# Designing a minibinder for a Corynebacterium YCII-related domain-containing protein

Target sequence: MKYFAVHYQYADESPEIVALRPVHREWLAALGAADQLVGSGPYTDGQGGALIIIRLPETATVSDAEELMDEDPFSREKALEGRSIREWNPVLNVFRSPDEDLN

Starting binder, 89 residues: SLTPAEQRERLWRVLIQLLRHLKEDYRDLKRLVRKLARRIAYFRRRGEARSPDGRKTARHFRAAVAGKREVAGMILAAKREIKELEAMR

Predicted complex (target, then binder):
Amino acid sequence: MKYFAVHYQYADESPEIVALRPVHREWLAALGAADQLVGSGPYTDGQGGALIIIRLPETATVSDAEELMDEDPFSREKALEGRSIREWNPVLNVFRSPDEDLN
Amino acid sequence: SLTPAEQRERLWRVLIQLLRHLKEDYRDLKRLVRKLARRIAYFRRRGEARSPDGRKTARHFRAAVAGKREVAGMILAAKREIKELEAMR
Repeated sequence: MKYFAVHYQYADESPEIVALRPVHREWLAALGAADQLVGSGPYTDGQGGALIIIRLPETATVSDAEELMDEDPFSREKALEGRSIREWNPVLNVFRSPDEDLN
Repeated sequence: SLTPAEQRERLWRVLIQLLRHLKEDYRDLKRLVRKLARRIAYFRRRGEARSPDGRKTARHFRAAVAGKREVAGMILAAKREIKELEAMR
């Protein structure tokens, strides 16, 4: 599997982002069901934006990741101020989330 | 690769998480709708409803109202799909 870190830029309280977040999350859920989503979430430091980690076949390029992420409702509706995608190596592939995330 | 039962379990877990976040999104949209309604009233009192900022606020308000309606429907749909998956187990 090849992994990519996707950084989204948007204002912390962007009304456009808030309005689109439900359909964006539904789209991310579809990636999760297809085993293409490792994790996602907004930055919590008050500056806005989000990090999304995806996985694709070993032969994938950054261009393939760009094409996938272009289908995000945030991208289709042009709600983002910016986006960058970099190949990422999950040297330690363990999320330490408590079971409470499922409760 | 996953068996059909394992694929259903993955989808179930994804939908449970999605439903939790959709409920949060609904609350956030309720707050946004109220905030934007107050801003629209502010611009109207100043005779600025048709100003660039007034028009932008109105556009955001309409999007927030539509989003709130949409997420309410999405919550119901997610609950139905979760129930269907649970019935297969």

The site is a mostly helical stretch of the target, from Pro15 to the loop residue Asp35. The binder's first helix runs along it, while the second meets it around target Pro15 and Pro22. All structures and outcomes here are model predictions, not measurements.

Each variant carries substitutions in the binder and is compared with the parent sequence, the best design up to that point.

## The N-terminal end and second helix

Could p.Leu2Met give the binder a tighter hold on the target?

Result: No, the predicted hold stays similar. Neither side chain at this loop position keeps contact with the target, and the parent sequence stands.

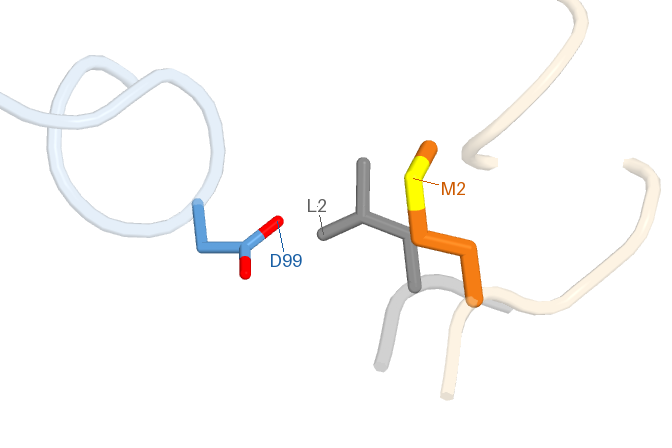
p.Leu2Met near target Asp99, with the old side chain gray, the new one orange and target residues blue. Here and below, any dashes link polar atoms that lie close in one sampled model; a bond that most other predictions lack is treated as absent in the text.

Does p.Glu6Gln do anything to binding?

Result: Not really; it is predicted to be neutral and is set aside. Neither residue engages the target from this first-helix position. The distant salt bridge between binder Lys35 and target Glu13 disappears at no apparent cost.

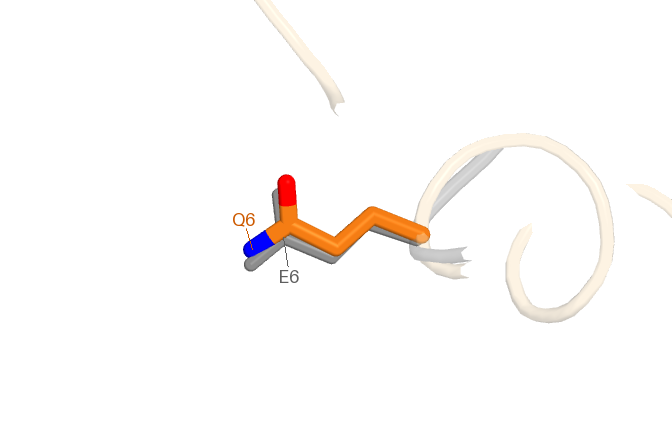
p.Glu6Gln, with no target residue close enough to show.

Would you keep p.Ala63Ser or drop it?

Result: Either way; modelled binding doesn't shift, so alanine stays. Both small side chains only graze target Ala19 from the second helix, and the added hydroxyl finds no partner on the target.

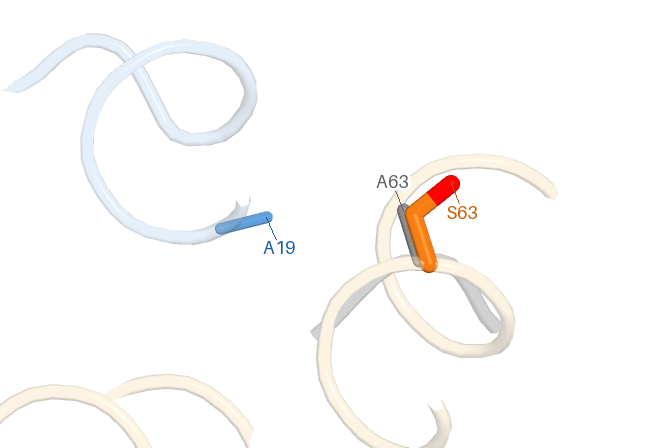
p.Ala63Ser beside target Ala19.

Would p.Leu2Met + p.Met74Leu + p.Lys79Glu strengthen the binder's grip?

Result: No, predicted binding stays roughly where it was, and the parent sequence remains. Binder positions 2 and 79 make no lasting target contact. Leu74 keeps methionine's contacts with target Pro22 and Val23 but loses Glu26. Binder Glu70 settles against target Val23, while binder Lys35 again loses its salt bridge.

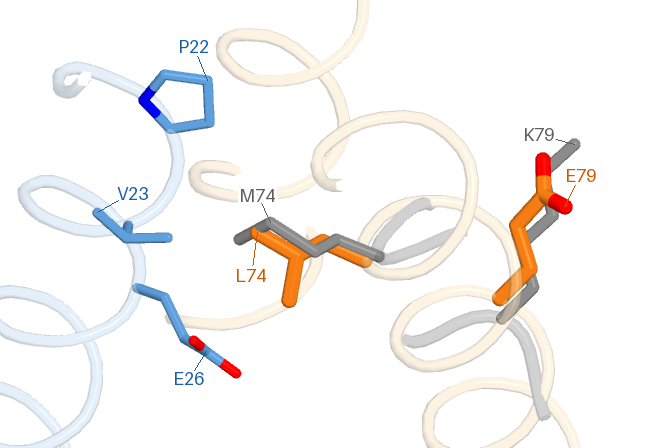
p.Met74Leu and p.Lys79Glu, with target Pro22, Val23 and Glu26.

## The first helix along target Arg25

Does p.His21Ala make this a better binder?

Result: Yes, the model predicts so, and this becomes the parent sequence. Binder His21 rests against target Arg25 and hydrogen-bonds to it through the backbone. Alanine keeps the packing, but that bond and the binder's Lys35 salt bridge go. Lost contacts don't explain a gain; alanine may relieve crowding or stabilize the helix.

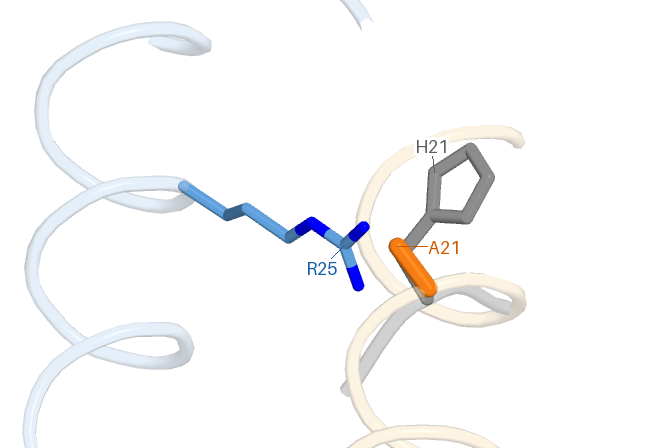
p.His21Ala beside target Arg25.

Could p.Val14Pro + p.Leu18Phe + p.Glu70Leu tighten the hold?

Result: No, the predicted hold is far looser, and the variant is dropped. Binder position 14 loses target Ala29 and Gly32, and Phe18 only brushes target Arg25, where leucine also reached Glu26 and Ala29. Leu70 gains packing against target Pro22 and Val23, but the binder shifts and its Arg10 leaves target Ala33 and Asp35. Helix-breaking proline and bulky phenylalanine are both suspects.

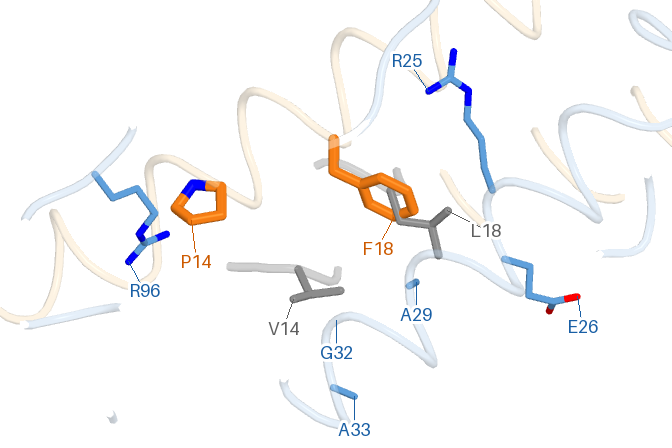
p.Leu18Phe and p.Val14Pro, with target Arg25, Glu26, Ala29 and Gly32.

Does p.Val14Ser + p.Ala21Tyr + p.His60Phe affect binding at all?

Result: Yes, it sharply weakens predicted binding and is discarded. Small, polar Ser14 only skims the target surface that valine covered, while Tyr21 still meets target Arg25. Phe60 keeps target Pro15 but cannot make histidine's hydrogen bond to target Glu16. Binder Leu29 also loses target Pro22. The blame cannot be assigned to one substitution.

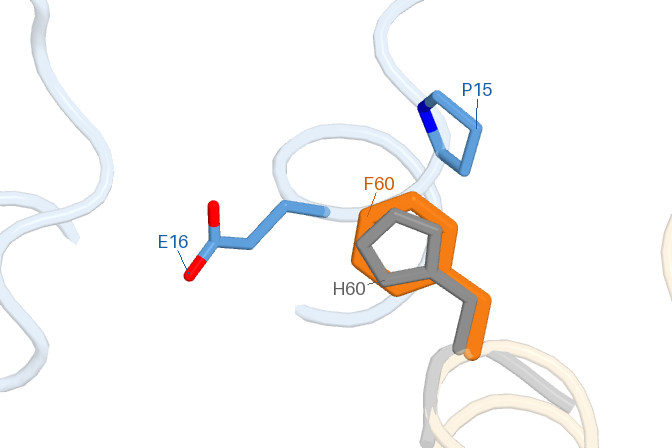
p.His60Phe beside target Pro15 and Glu16.

Would you keep or drop p.Val14Leu + p.Ala21Trp + p.Asp25Lys?

Result: Drop it; predicted binding suffers badly. The model cannot place this binder reliably, so its new contacts are unknown. Binder Asp25 forms a salt bridge with target Arg25 in the parent sequence, and lysine would bring like charges together. Tryptophan may crowd the same arginine.

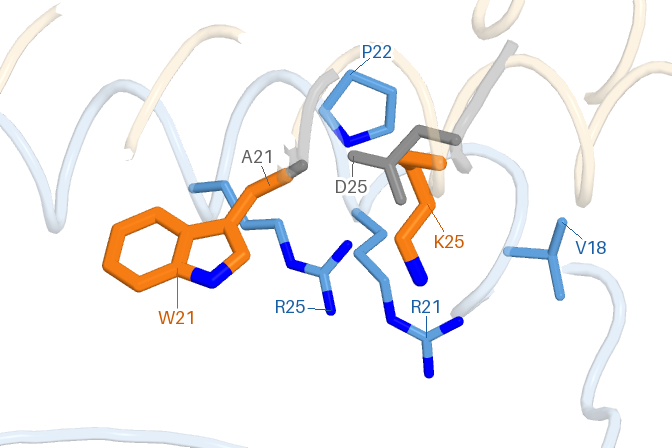
p.Asp25Lys and p.Ala21Trp laid onto the parent's pose, with target Arg21, Pro22 and Arg25.

Would p.Arg13Val + p.Leu18Tyr + p.Leu29Tyr strengthen the grip?

Result: No, the modelled grip is much weaker, with no dependable binding position, so the parent sequence stays. There, binder Arg13 touches target Pro98, Leu18 lies across target Arg25, Glu26 and Ala29, and Leu29 covers target Val18, Ala19 and Pro22. Tyrosine rings may be too large for these leucine sites.

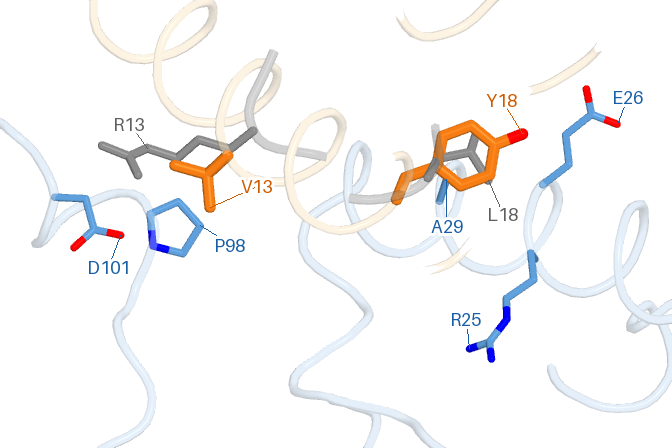
p.Leu18Tyr and p.Arg13Val, with target Arg25, Glu26, Ala29 and Pro98.

Does p.Leu18Met make a better binder?

Result: No, a far worse one by prediction, so leucine stays. Methionine still reaches target Glu26 and Ala29 but loses Arg25, and binder Leu29 slips off target Pro22. Both side chains are hydrophobic and similar in size, which suggests that leucine's branched shape matters here.

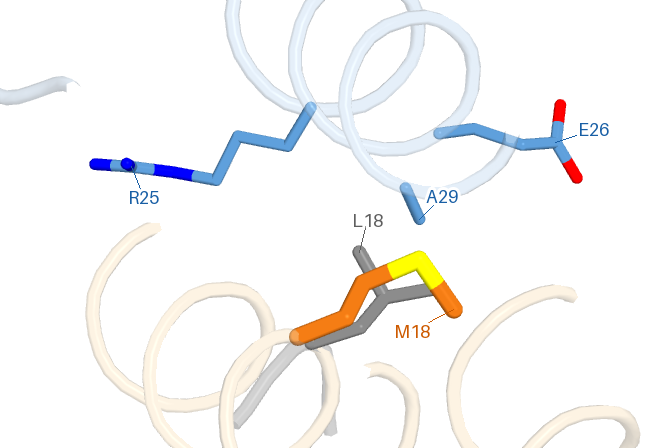
p.Leu18Met with target Arg25, Glu26 and Ala29.

Could p.Asp25Tyr + p.Asp28Asn + p.Glu70Phe give a tighter hold?

Result: No, a much looser hold is predicted, and the variant is rejected. Its placement is too uncertain to read contacts. Binder Asp28 and Glu70 only skirt the target in the parent sequence, whereas Asp25 nestles among target Arg21, Pro22 and Arg25. Removing its salt bridge is a plausible cause, though untested alone.

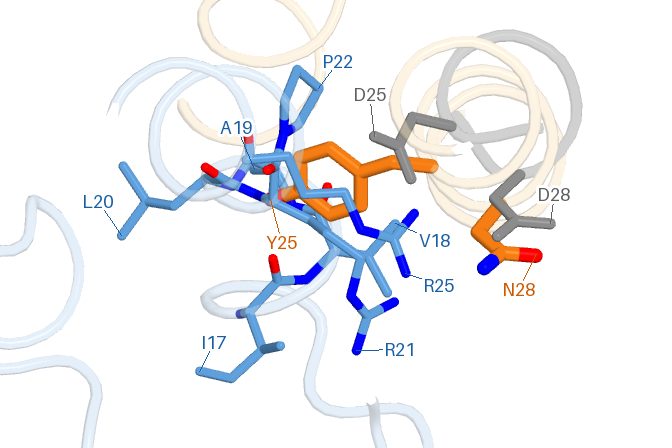
p.Asp25Tyr and p.Asp28Asn superimposed on the parent's pose, with target Val18, Arg21, Pro22 and Arg25.

## Around target Ala33 and Pro22

Does p.Arg10Leu + p.Val14Ile + p.Glu70Leu do anything to binding?

Result: Not really; it is computed as neutral and is not adopted. Leu10 gives up arginine's contact with target Ala33 and salt bridge to target Asp35, merely grazing Gly32. Ile14 adds target Ala33 to valine's contacts, and binder Ala21 gains a backbone hydrogen bond to target Arg25, perhaps compensating. Position 70 still just brushes target Val23.

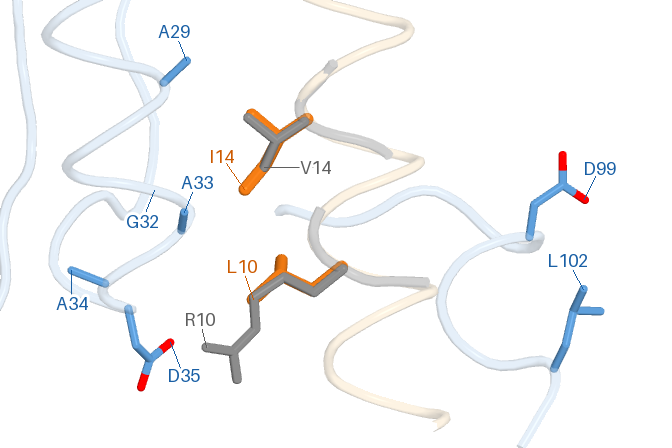
p.Val14Ile and p.Arg10Leu, with target Ala29, Gly32, Ala33 and Asp35.

Would you keep p.Leu2Met + p.Leu11Arg + p.Arg20Leu?

Result: Either way; predicted binding doesn't shift, and the parent sequence stands. Arg11 leans more fully on target Ala33 than leucine did, Met2 now grazes it, and binder position 20 stays clear of the target. Extra contact at this edge seems worth little.

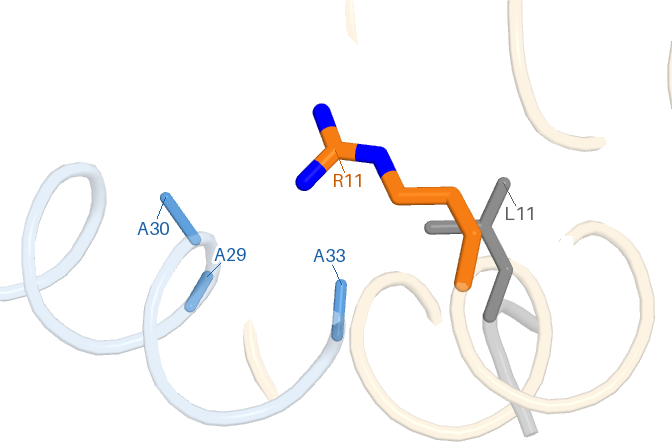
p.Leu11Arg with target Ala29, Ala30 and Ala33.

Would p.Arg10Ile + p.Val71Tyr + p.Met74Tyr strengthen the grip?

Result: No, it greatly weakens the predicted grip and is dropped. No trustworthy complex emerges. Binder Val71 and Met74 both rest against target Pro22 in the parent sequence, where tyrosines may not fit. They are likelier culprits than Ile10, since an earlier variant tolerates losing Arg10.

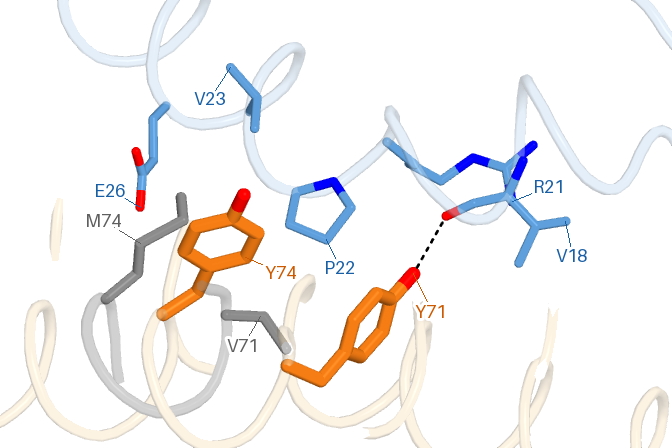
p.Met74Tyr and p.Val71Tyr, with target Pro22, Val23 and Glu26.

Does p.Arg10Lys + p.Ala21Met + p.Leu29Tyr improve the binder?

Result: No, it is predicted to be far worse and is left behind. The model finds no convincing placement. Lysine preserves the charge that paired with target Asp35, so suspicion falls more on the added bulk facing target Arg25 at position 21 and target Val18 at position 29.

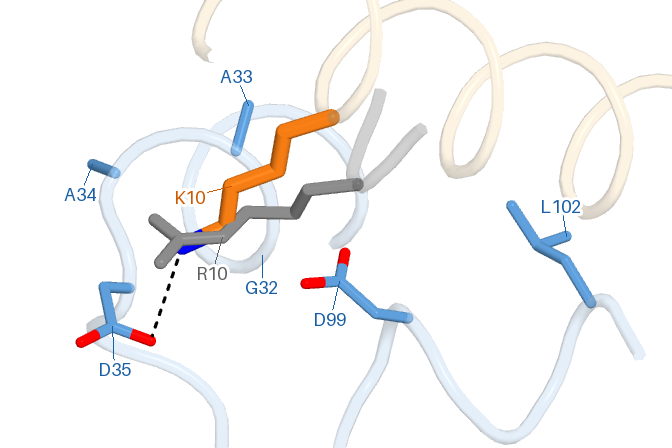
p.Arg10Lys near target Ala33 and Asp35.

Could p.Arg13Thr + p.Asp28Asn + p.Val71Ser tighten the hold?

Result: No, the expected hold is similar, and the parent sequence is retained. Thr13 loses target Pro98, and Asn28 loses aspartate's faint contacts with target Val18 and Arg21, so these appear dispensable. Ser71 still meets target Pro22, suggesting that a small side chain suffices.

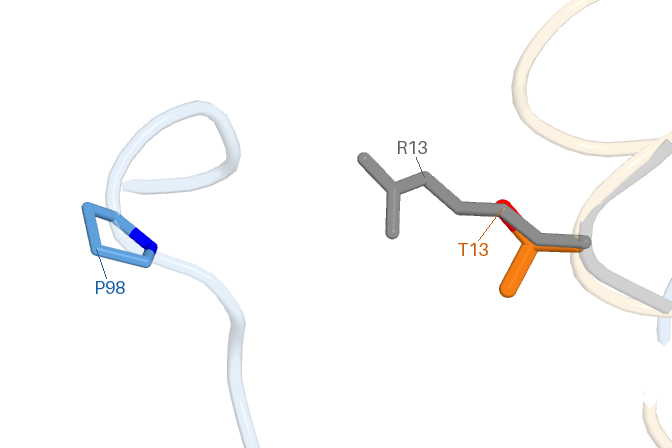
p.Arg13Thr near target Pro98.

Does p.Glu6Gln + p.Val71Ala + p.Met74Leu change binding at all?

Result: Yes, it strengthens predicted binding, and all three substitutions are kept. Gln6 stays off the target, Ala71 retains target Pro22, and Leu74 keeps methionine's contacts with target Pro22, Val23 and Glu26. Binder Glu70 now rests against target Val23, as in the earlier Leu74 variant. Alanine and leucine may let the second helix sit more snugly, but no variant isolates the cause.

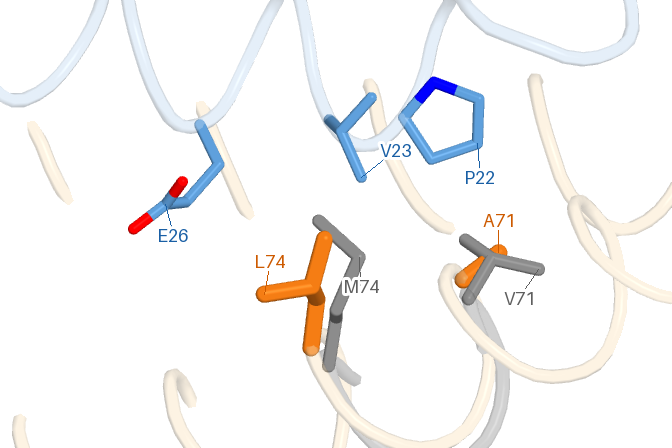
p.Met74Leu and p.Val71Ala, with target Pro22, Val23 and Glu26.

## The whole interface

The best design carries p.Glu6Gln + p.His21Ala + p.Val71Ala + p.Met74Leu. Its interface is modelled with confidence, and it is predicted to bind far better than the starting binder.

Final sequence: SLTPAQQRERLWRVLIQLLRALKEDYRDLKRLVRKLARRIAYFRRRGEARSPDGRKTARHFRAAVAGKREAAGLILAAKREIKELEAMR

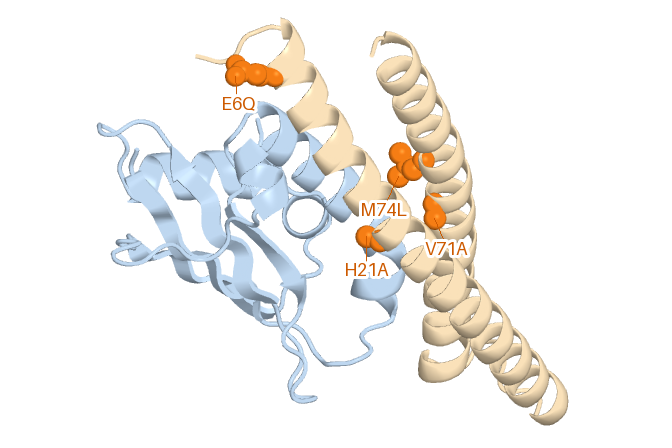
The final complex, with the target pale blue, the binder pale orange and side chains that differ from the start as orange spheres.

The predictions favor compact side chains along this target helix. Around target Arg25, they favor leucine at binder position 18, alanine at 21 and a salt-bridging aspartate at 25. The first two have the clearest support, from single substitutions.

Target Pro22 and Val23 suit binder Leu22, a small residue at 71 and leucine at 74, with Glu70 alongside. At one end of the site, binder Leu29 and Leu32 cover target Val18, and His60 hydrogen-bonds to target Glu16. At the other, valine or isoleucine at 14 fits against target Ala29 and Gly32, while binder Arg10's salt bridge appears replaceable.

Avoid methionine at binder position 18. Be wary of proline or serine at 14, bulk at 21, losing the acid at 25, and aromatic rings at 18, 29, 71 or 74: all appear in variants with much poorer predicted binding, though only alongside other substitutions.